The target is the core-binding (CB) domain-containing protein from Citrobacter.

Target sequence: MTRKVRTENFVKKMSYGTLRELFASFIVYKEREGHRSTVNEYKILLDQLIKRGLITGNETANEITPAQVTQWLQSWAKKGFLAQADKVRKKLHAVFAYGLVDDNDPLNSCA

Starting binder sequence: EEEEEEEEIEEEVVEEFFELLKNAGKEAEKIGKKLIKKLEKKLGGPLSPYKKALTYKIGALIFWEQVYKESKRRIEELEEQ

Predicted complex (target, then binder):
């Protein structure tokens, strides 16, 4: 057993969930609330983030900077359609805030 | 001609909007640090690195919202001339 192997395993154990996993968890939560049209909006948002080349979905929160999030919104803000970008902002805020929920009380306290 | 004037106002404000967003990284950091302090106080313990990273991203969204609201207010002012 070498130090390199232990170090690599330790770092791997400290990995965080991906953006795709975060969105999936949030979508399940929203489905339990019975908001079908809202669920579709988040599925579309994730698809659009990937389709526009802004993410792969395999990034963790640590791999995406706050400045990059601002750049995502710029993709929607083109030609004075700032209201569309603001709707995207609200959805991203809800998804990231959902990720702050404690593991012991994630879905029951978000209702 | 009126439609052309409205497009010029919106384009000017959108350009100013993007110029303000050059500082988004620093502003997101300021807002995120304040939010982390508030959240850790409420929770009675430290946030995980993952949750801190999410909180910094929320800071960027809050800054974007501030700039958006100012830009929208500016458009309304220019249209009232």
């Amino acid at each position: 057993m070498t130090r390199k192997v232990r170090t690599e395993n330790f770092v791997k154990k400290m990995s965080y969930g991906t953006l795709r996993e975060l969105f999936a968890s949030f979508i399940v939560y929203k489905e339990r609330e019975g908001h079908r049209s809202t669920v579709n909006e988040y599925k579309i948002l994730l698809d659009q983030l990937i389709k526009r080349g802004l993410i792969t979905g395999n990034e963790t929160a640590n791999e995406i900077t706050p400045a990059q999030v601002t750049q995502w919104l710029q993709s929607w803000a083109k030609k004075g359609f700032l209201a569309q970008a603001d709707k995207v902002r609200k959805k991203l805020h809800a998804v990231f805030a959902y990720g702050l929920v404690d593991d012991n009380d994630p879905l029951n306290s978000c209702a | 001609e009126e439609e052309e004037e409205e497009e010029e106002i919106e384009e000017e404000v959108v350009e100013e909007f993007f110029e303000l967003l050059k500082n988004a990284g620093k502003e997101a950091e300021k807002i995120g640090k304040k939010l982390i302090k508030k959240l850790e106080k409420k929770l009675g313990g430290p946030l995980s690195p993952y949750k801190k990273a999410l909180t910094y991203k929320i800071g960027a969204l809050i800054f974007w919202e501030q700039v958006y609201k100012e830009s929208k207010r500016r458009i309304e002012e220019l249209e009232e001339q």

Every structure and outcome here comes from computational prediction, with nothing measured in an experiment.

## Candidate 1

In the starting binder, the first incumbent, V14 grazes target L82, L21 rests on T70, and Y68 covers L82, A83 and D86. What does V14I/L21H/Y68I do?

Prediction: The modelled interaction gets weaker, and the incumbent stays. I14 reaches target A77 and L82, but H21 has no stable partner and I68 loses A83. The lost packing may outweigh the gain.

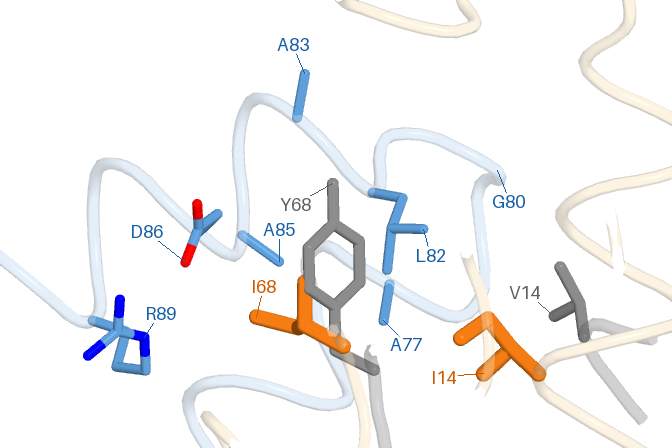
Y68I and V14I near target A77, L82 and D86, with old side chains gray, new ones orange and target residues blue. In every panel, a dashed line is a polar contact in that particular model; the text counts only contacts that most of the models share.

## Candidate 2

Binder P49 brushes target N62, K51 hydrogen-bonds to the L100 backbone, and I58 nestles against H93, F96, A97 and L100. How does P49L/K51N/I58V fare?

Prediction: It ranks far lower and is dropped. N51 touches target L100 without the hydrogen bond, while V58 keeps F96 and trades its other partners for L107. Valine may underfill this largely hydrophobic patch, though its effect is not isolated.

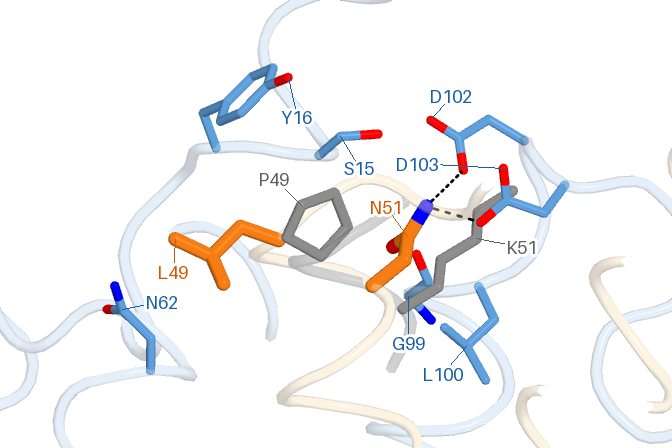
K51N and P49L beside target N62, L100 and D102.

## Candidate 3

Binder F17 lies against target L82, which S71 only skims, and A28 meets P66. Does F17V/A28L/S71M change the ranking?

Prediction: It ranks about the same, so the incumbent remains. V17 loses contact, whereas L28 spreads over target P66, A67 and T70, and M71 settles on L82. Gains and losses plausibly cancel.

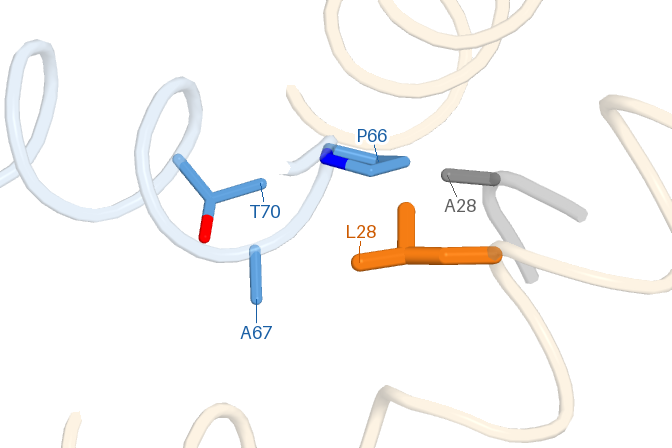
A28L with target P66, A67 and T70.

## Candidate 4

Binder F17 touches target L82, and Y50 covers Y16, G17 and A61. K57 lies along target V69 and F96, hydrogen-bonding to the A61 and I64 backbones. What follows from F17L/Y50Q/K57R?

Prediction: These substitutions are predicted to weaken binding greatly and are discarded. L17 and Q50 make only glancing contacts, and R57 loses the bond to target I64. Removing both aromatic rings probably costs packing, and arginine may add to the loss.

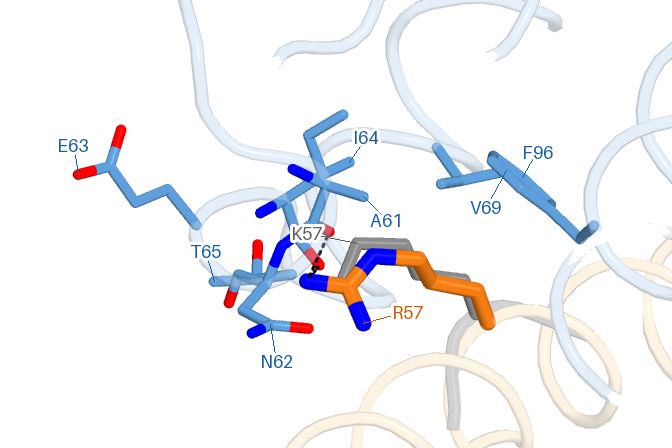
K57R among target A61, I64, V69 and F96.

## Candidate 5

Binder K51 and K57 both hydrogen-bond to the target backbone, and E65 forms a salt bridge with target R89. Where does K51M/K57F/E65D rank?

Prediction: Roughly level with the incumbent, which is kept. M51 still touches target L100, F57 fills the site around I64, V69 and F96, and D65 retains the salt bridge, although near the like-charged D86. Nonpolar packing seems able to replace the lysines' hydrogen bonds.

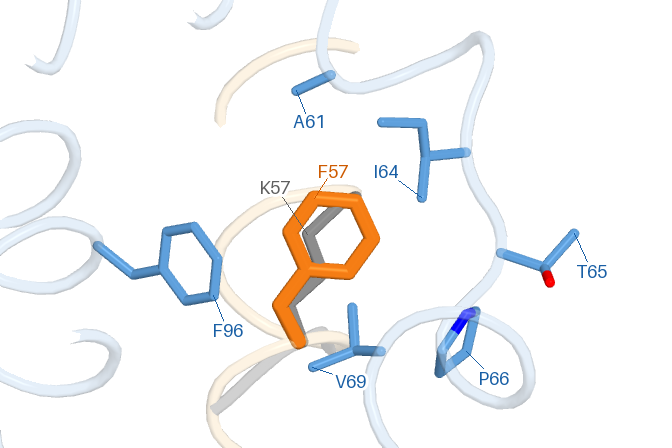
K57F with target I64, P66, V69 and F96.

## Candidate 6

Binder A60 sits against target P66, E65 pairs with R89, and Y68 contacts L82, A83 and D86. What is the effect of A60Q/E65F/Y68F?

Prediction: The modelled interaction gets much weaker, and nothing is carried forward. The binder cannot be placed reliably, so its new contacts are unknown. Losing the charge at 65 or crowding position 60 could be responsible.

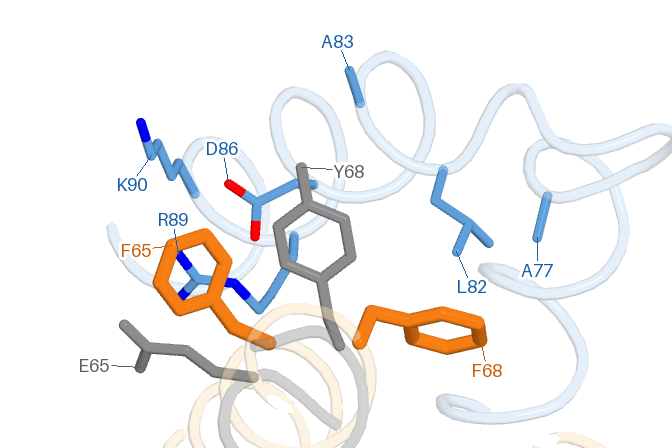
Y68F and E65F, overlaid on the earlier design's pose, near target L82, D86 and R89.

## Candidate 7

Binder E65 and Y68 face the target stretch from L82 to R89. How does E65I/Y68A compare with the incumbent?

Prediction: It ranks far lower and is set aside. Again no trustworthy bound arrangement emerges. Isoleucine cannot form a salt bridge and alanine lacks tyrosine's broad surface, so either substitution could matter.

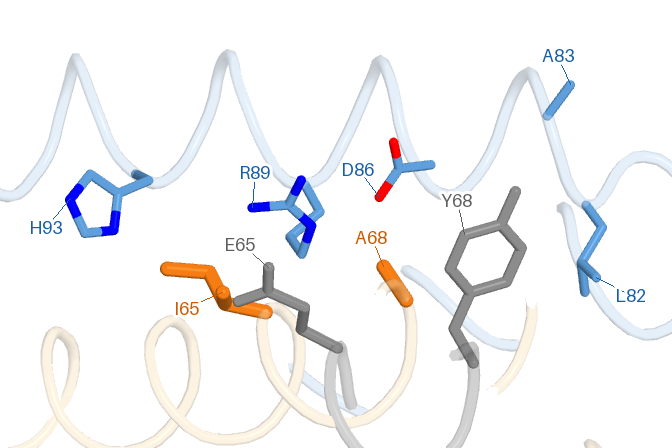
Y68A and E65I with target L82, D86 and R89.

## Candidate 8

In the binder's first helix, V14 lightly touches target L82, and F18 leans on Q74 and A77. What happens with V14A/F18I?

Prediction: The pair is predicted to weaken binding and is not kept. Neither new residue holds a lasting target contact, which suggests that the smaller side chains cannot span the gap.

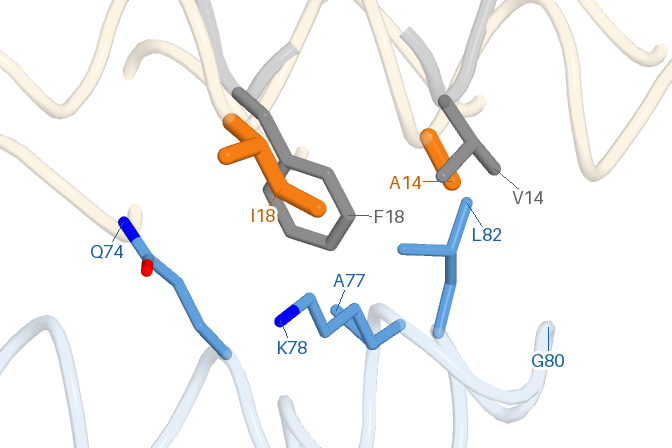
F18I and V14A near target Q74, A77 and L82.

## Candidate 9

Binder F17 meets target L82, A60 meets P66, and I62 just reaches H93. How does F17W/A60L/I62T rank?

Prediction: Far lower, leaving the incumbent in place. W17 adds target A77 and A85, and L60 adds V69, but binder K57 loses its packing against A61 and binder L61 loses V69. Leucine at 60 may displace its neighbours, although the contacts do not clearly explain so large a drop.

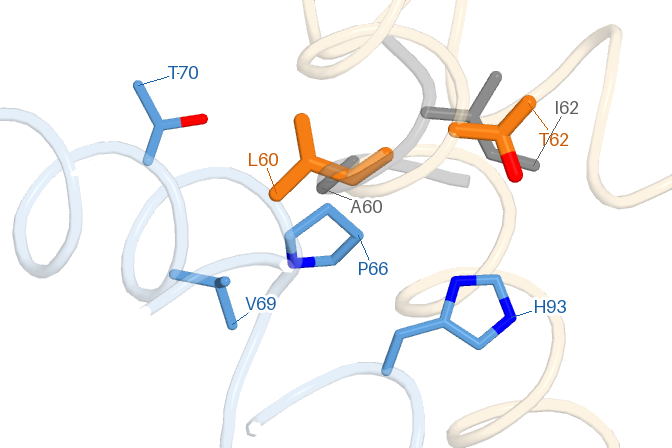
A60L and I62T beside target P66, V69 and H93.

## Candidate 10

In the binder's third helix, K57 bonds to the backbone of target A61 and I64, while W64 contacts L73, A85, D86 and R89. What does K57M/W64F do?

Prediction: The modelled interaction gets stronger, and this becomes the incumbent. M57 gives up the hydrogen bonds but still packs against target A61, I64, V69 and F96, and F64 loses only D86. Binder F17 gains target A77, and A60 gains V69. A smaller ring or an uncharged chain may let the helices seat better, but neither can be credited alone.

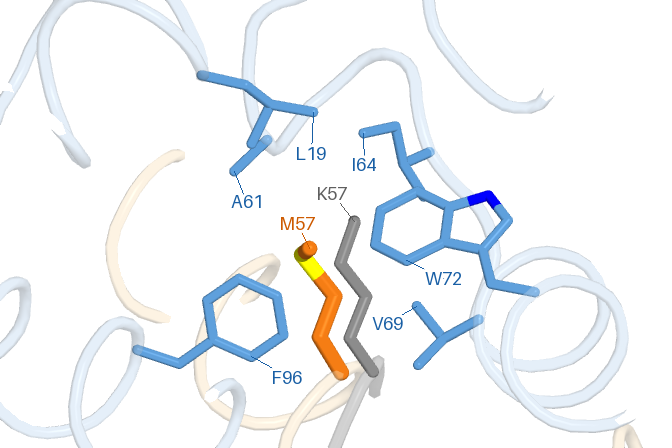
K57M among target A61, I64, V69 and F96.

## Candidate 11

In the new incumbent, L39 touches target L107, and A53 sits against A61 and N62. What is expected of L39M/A53F?

Prediction: It is predicted to weaken binding sharply and is rejected. M39 only brushes target L100, F53 lies on A61 and I64, and binder M57 loses A61. Binder K51 also loses its backbone bond. The ring at 53 may be too bulky for so close an approach.

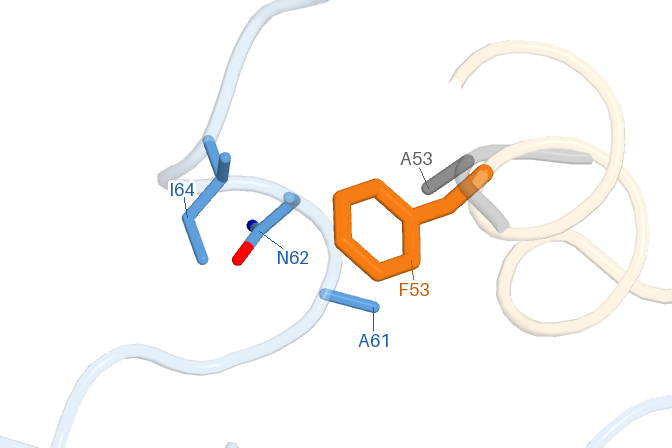
A53F with target A61, N62 and I64.

## Candidate 12

Binder E7, in a loop, skims target G80, L82 and A83, while the helical E65 pairs with R89. How does E7D/E65P fare?

Prediction: It ranks much lower, so the incumbent stands. The binder shifts, D7 has no settled contact, and P65 touches target R89 without a salt bridge. Binder F17 and F18 lose packing too. Proline removes the charge and probably distorts the helix.

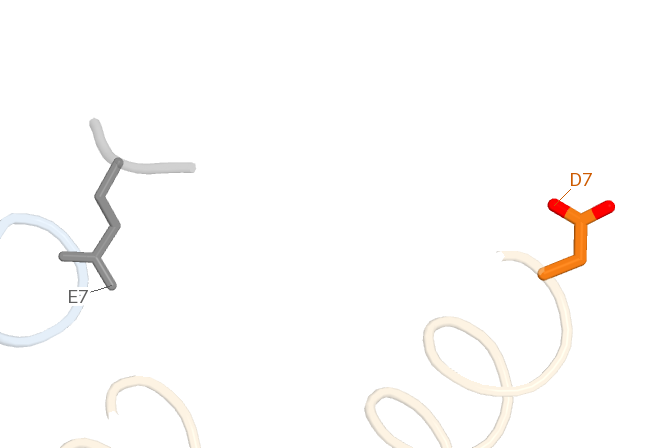
E7D, with the old binder overlaid on the new pose and no target residue close enough to draw.

## Candidate 13

Near the binder's N-terminus, E3 forms a salt bridge with target K79, and E5 grazes F81. What comes of E3M/E5D?

Prediction: The modelled interaction is essentially unchanged, and the pair is not adopted. Neither new residue engages the target consistently. A salt bridge from a presumably flexible loop may be worth little.

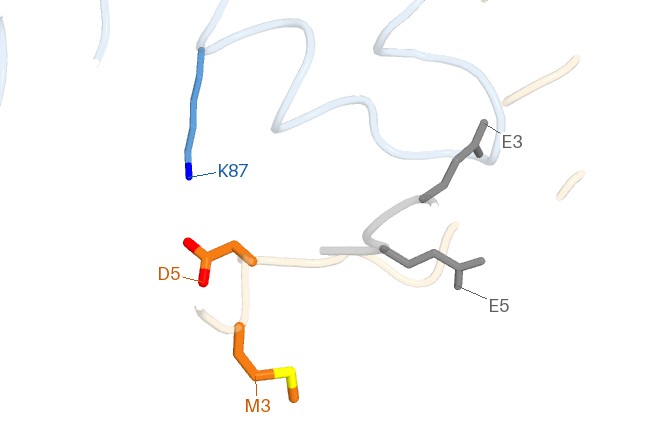
E3M and E5D near target K87, with the old binder overlaid on the new pose.

## Candidate 14

Binder K51 bonds to the target L100 backbone and pairs with D102, while M57 contacts A61, I64, V69 and F96. Where does K51R/M57Q land?

Prediction: It ranks about even, and the incumbent is retained. R51 keeps only its packing against target L100, while Q57 hydrogen-bonds to the A61 and I64 backbones. These polar changes may offset each other, or both positions may be tolerant.

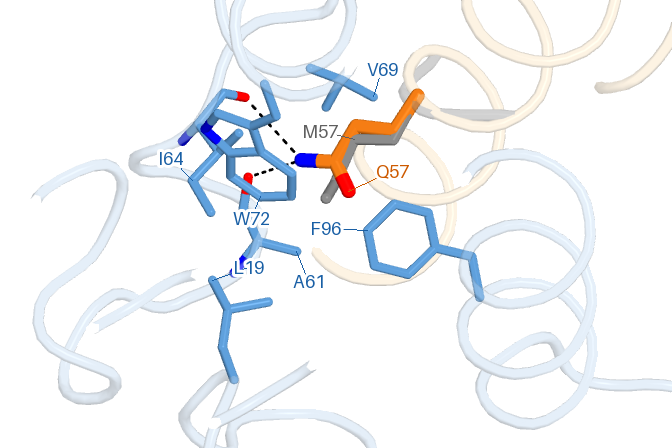
M57Q among target A61, I64, V69 and F96.

## Candidate 15

Binder A53 adjoins target A61 and N62, T55 scarcely reaches L100, and M57 lies by V69 and F96. What does A53S/T55I/M57K change?

Prediction: Predicted binding stays much the same, and the incumbent holds. S53 bonds to the target A61 backbone, I55 rests on L100, and K57 regains its backbone bonds, while binder A60 loses V69. The new hydrogen bonds may merely repay the cost of shedding water.

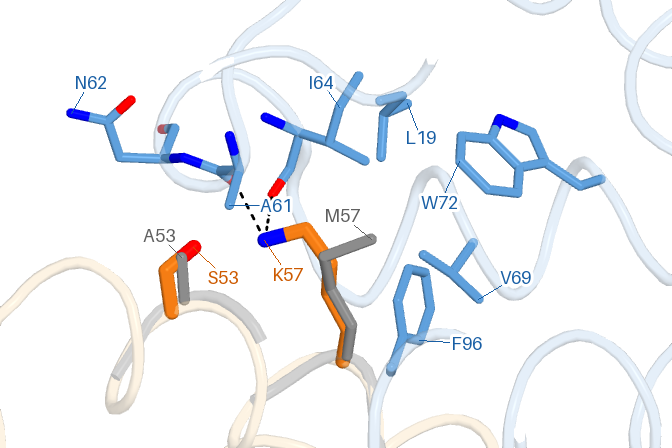
M57K and A53S with target A61, N62 and I64.

## Candidate 16

In the incumbent, F18 and L21 both touch target Q74, and I75 has no regular partner. How does F18W/L21Y/I75A compare?

Prediction: It is predicted to strengthen binding and takes over as the incumbent. W18 spans target Q74, A77 and K78, while Y21 lies on T70 and Q74 and hydrogen-bonds to the T70 backbone. A75 stays out of contact, so the larger aromatics are the likelier cause, though no substitution is tested alone.

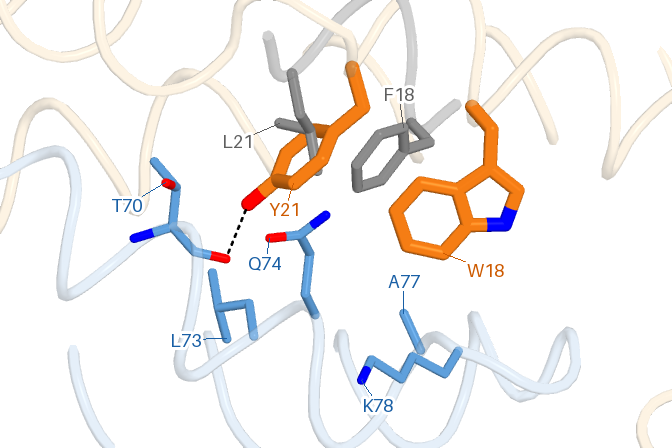
F18W and L21Y against target T70, Q74, A77 and K78.

## The final design

Candidate 16 is the best overall. It carries F18W/L21Y/K57M/W64F/I75A and ranks far higher than the start, with a confidently predicted interface.

Final sequence: EEEEEEEEIEEEVVEEFWELYKNAGKEAEKIGKKLIKKLEKKLGGPLSPYKKALTYMIGALIFFEQVYKESKRRAEELEEQ

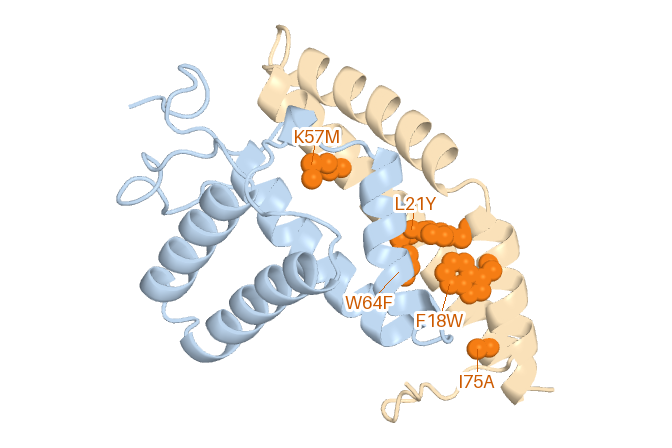
The whole final complex, with the target pale blue, the binder pale orange and side chains that differ from the start as orange spheres.

## What the predictions favor

The binder's third helix carries the core of the interface. Its hydrophobic L54, I58 and L61 cover the target surface around H93, F96 and L100, although L54 and L61 are never varied. Aromatics flank them, with Y50 on target Y16 and A61, F64 on L73, A85 and R89, and Y68 on L82, A83 and D86. On the first helix, the predictions favor large aromatics at 18 and 21 that reach the target from T70 to K78.

An acidic residue at binder position 65, facing target R89, also appears favored. Position 57 is more permissive: methionine, lysine, glutamine and phenylalanine all reach target V69 and F96 in candidates that hold or improve their rank, with or without backbone hydrogen bonds.

The predictions argue against bulky replacements for binder A53 and A60, smaller side chains at 18, 50, 58 and 68, and nonpolar residues or proline at 65. Each of these cautions is an inference from candidates that change several positions together.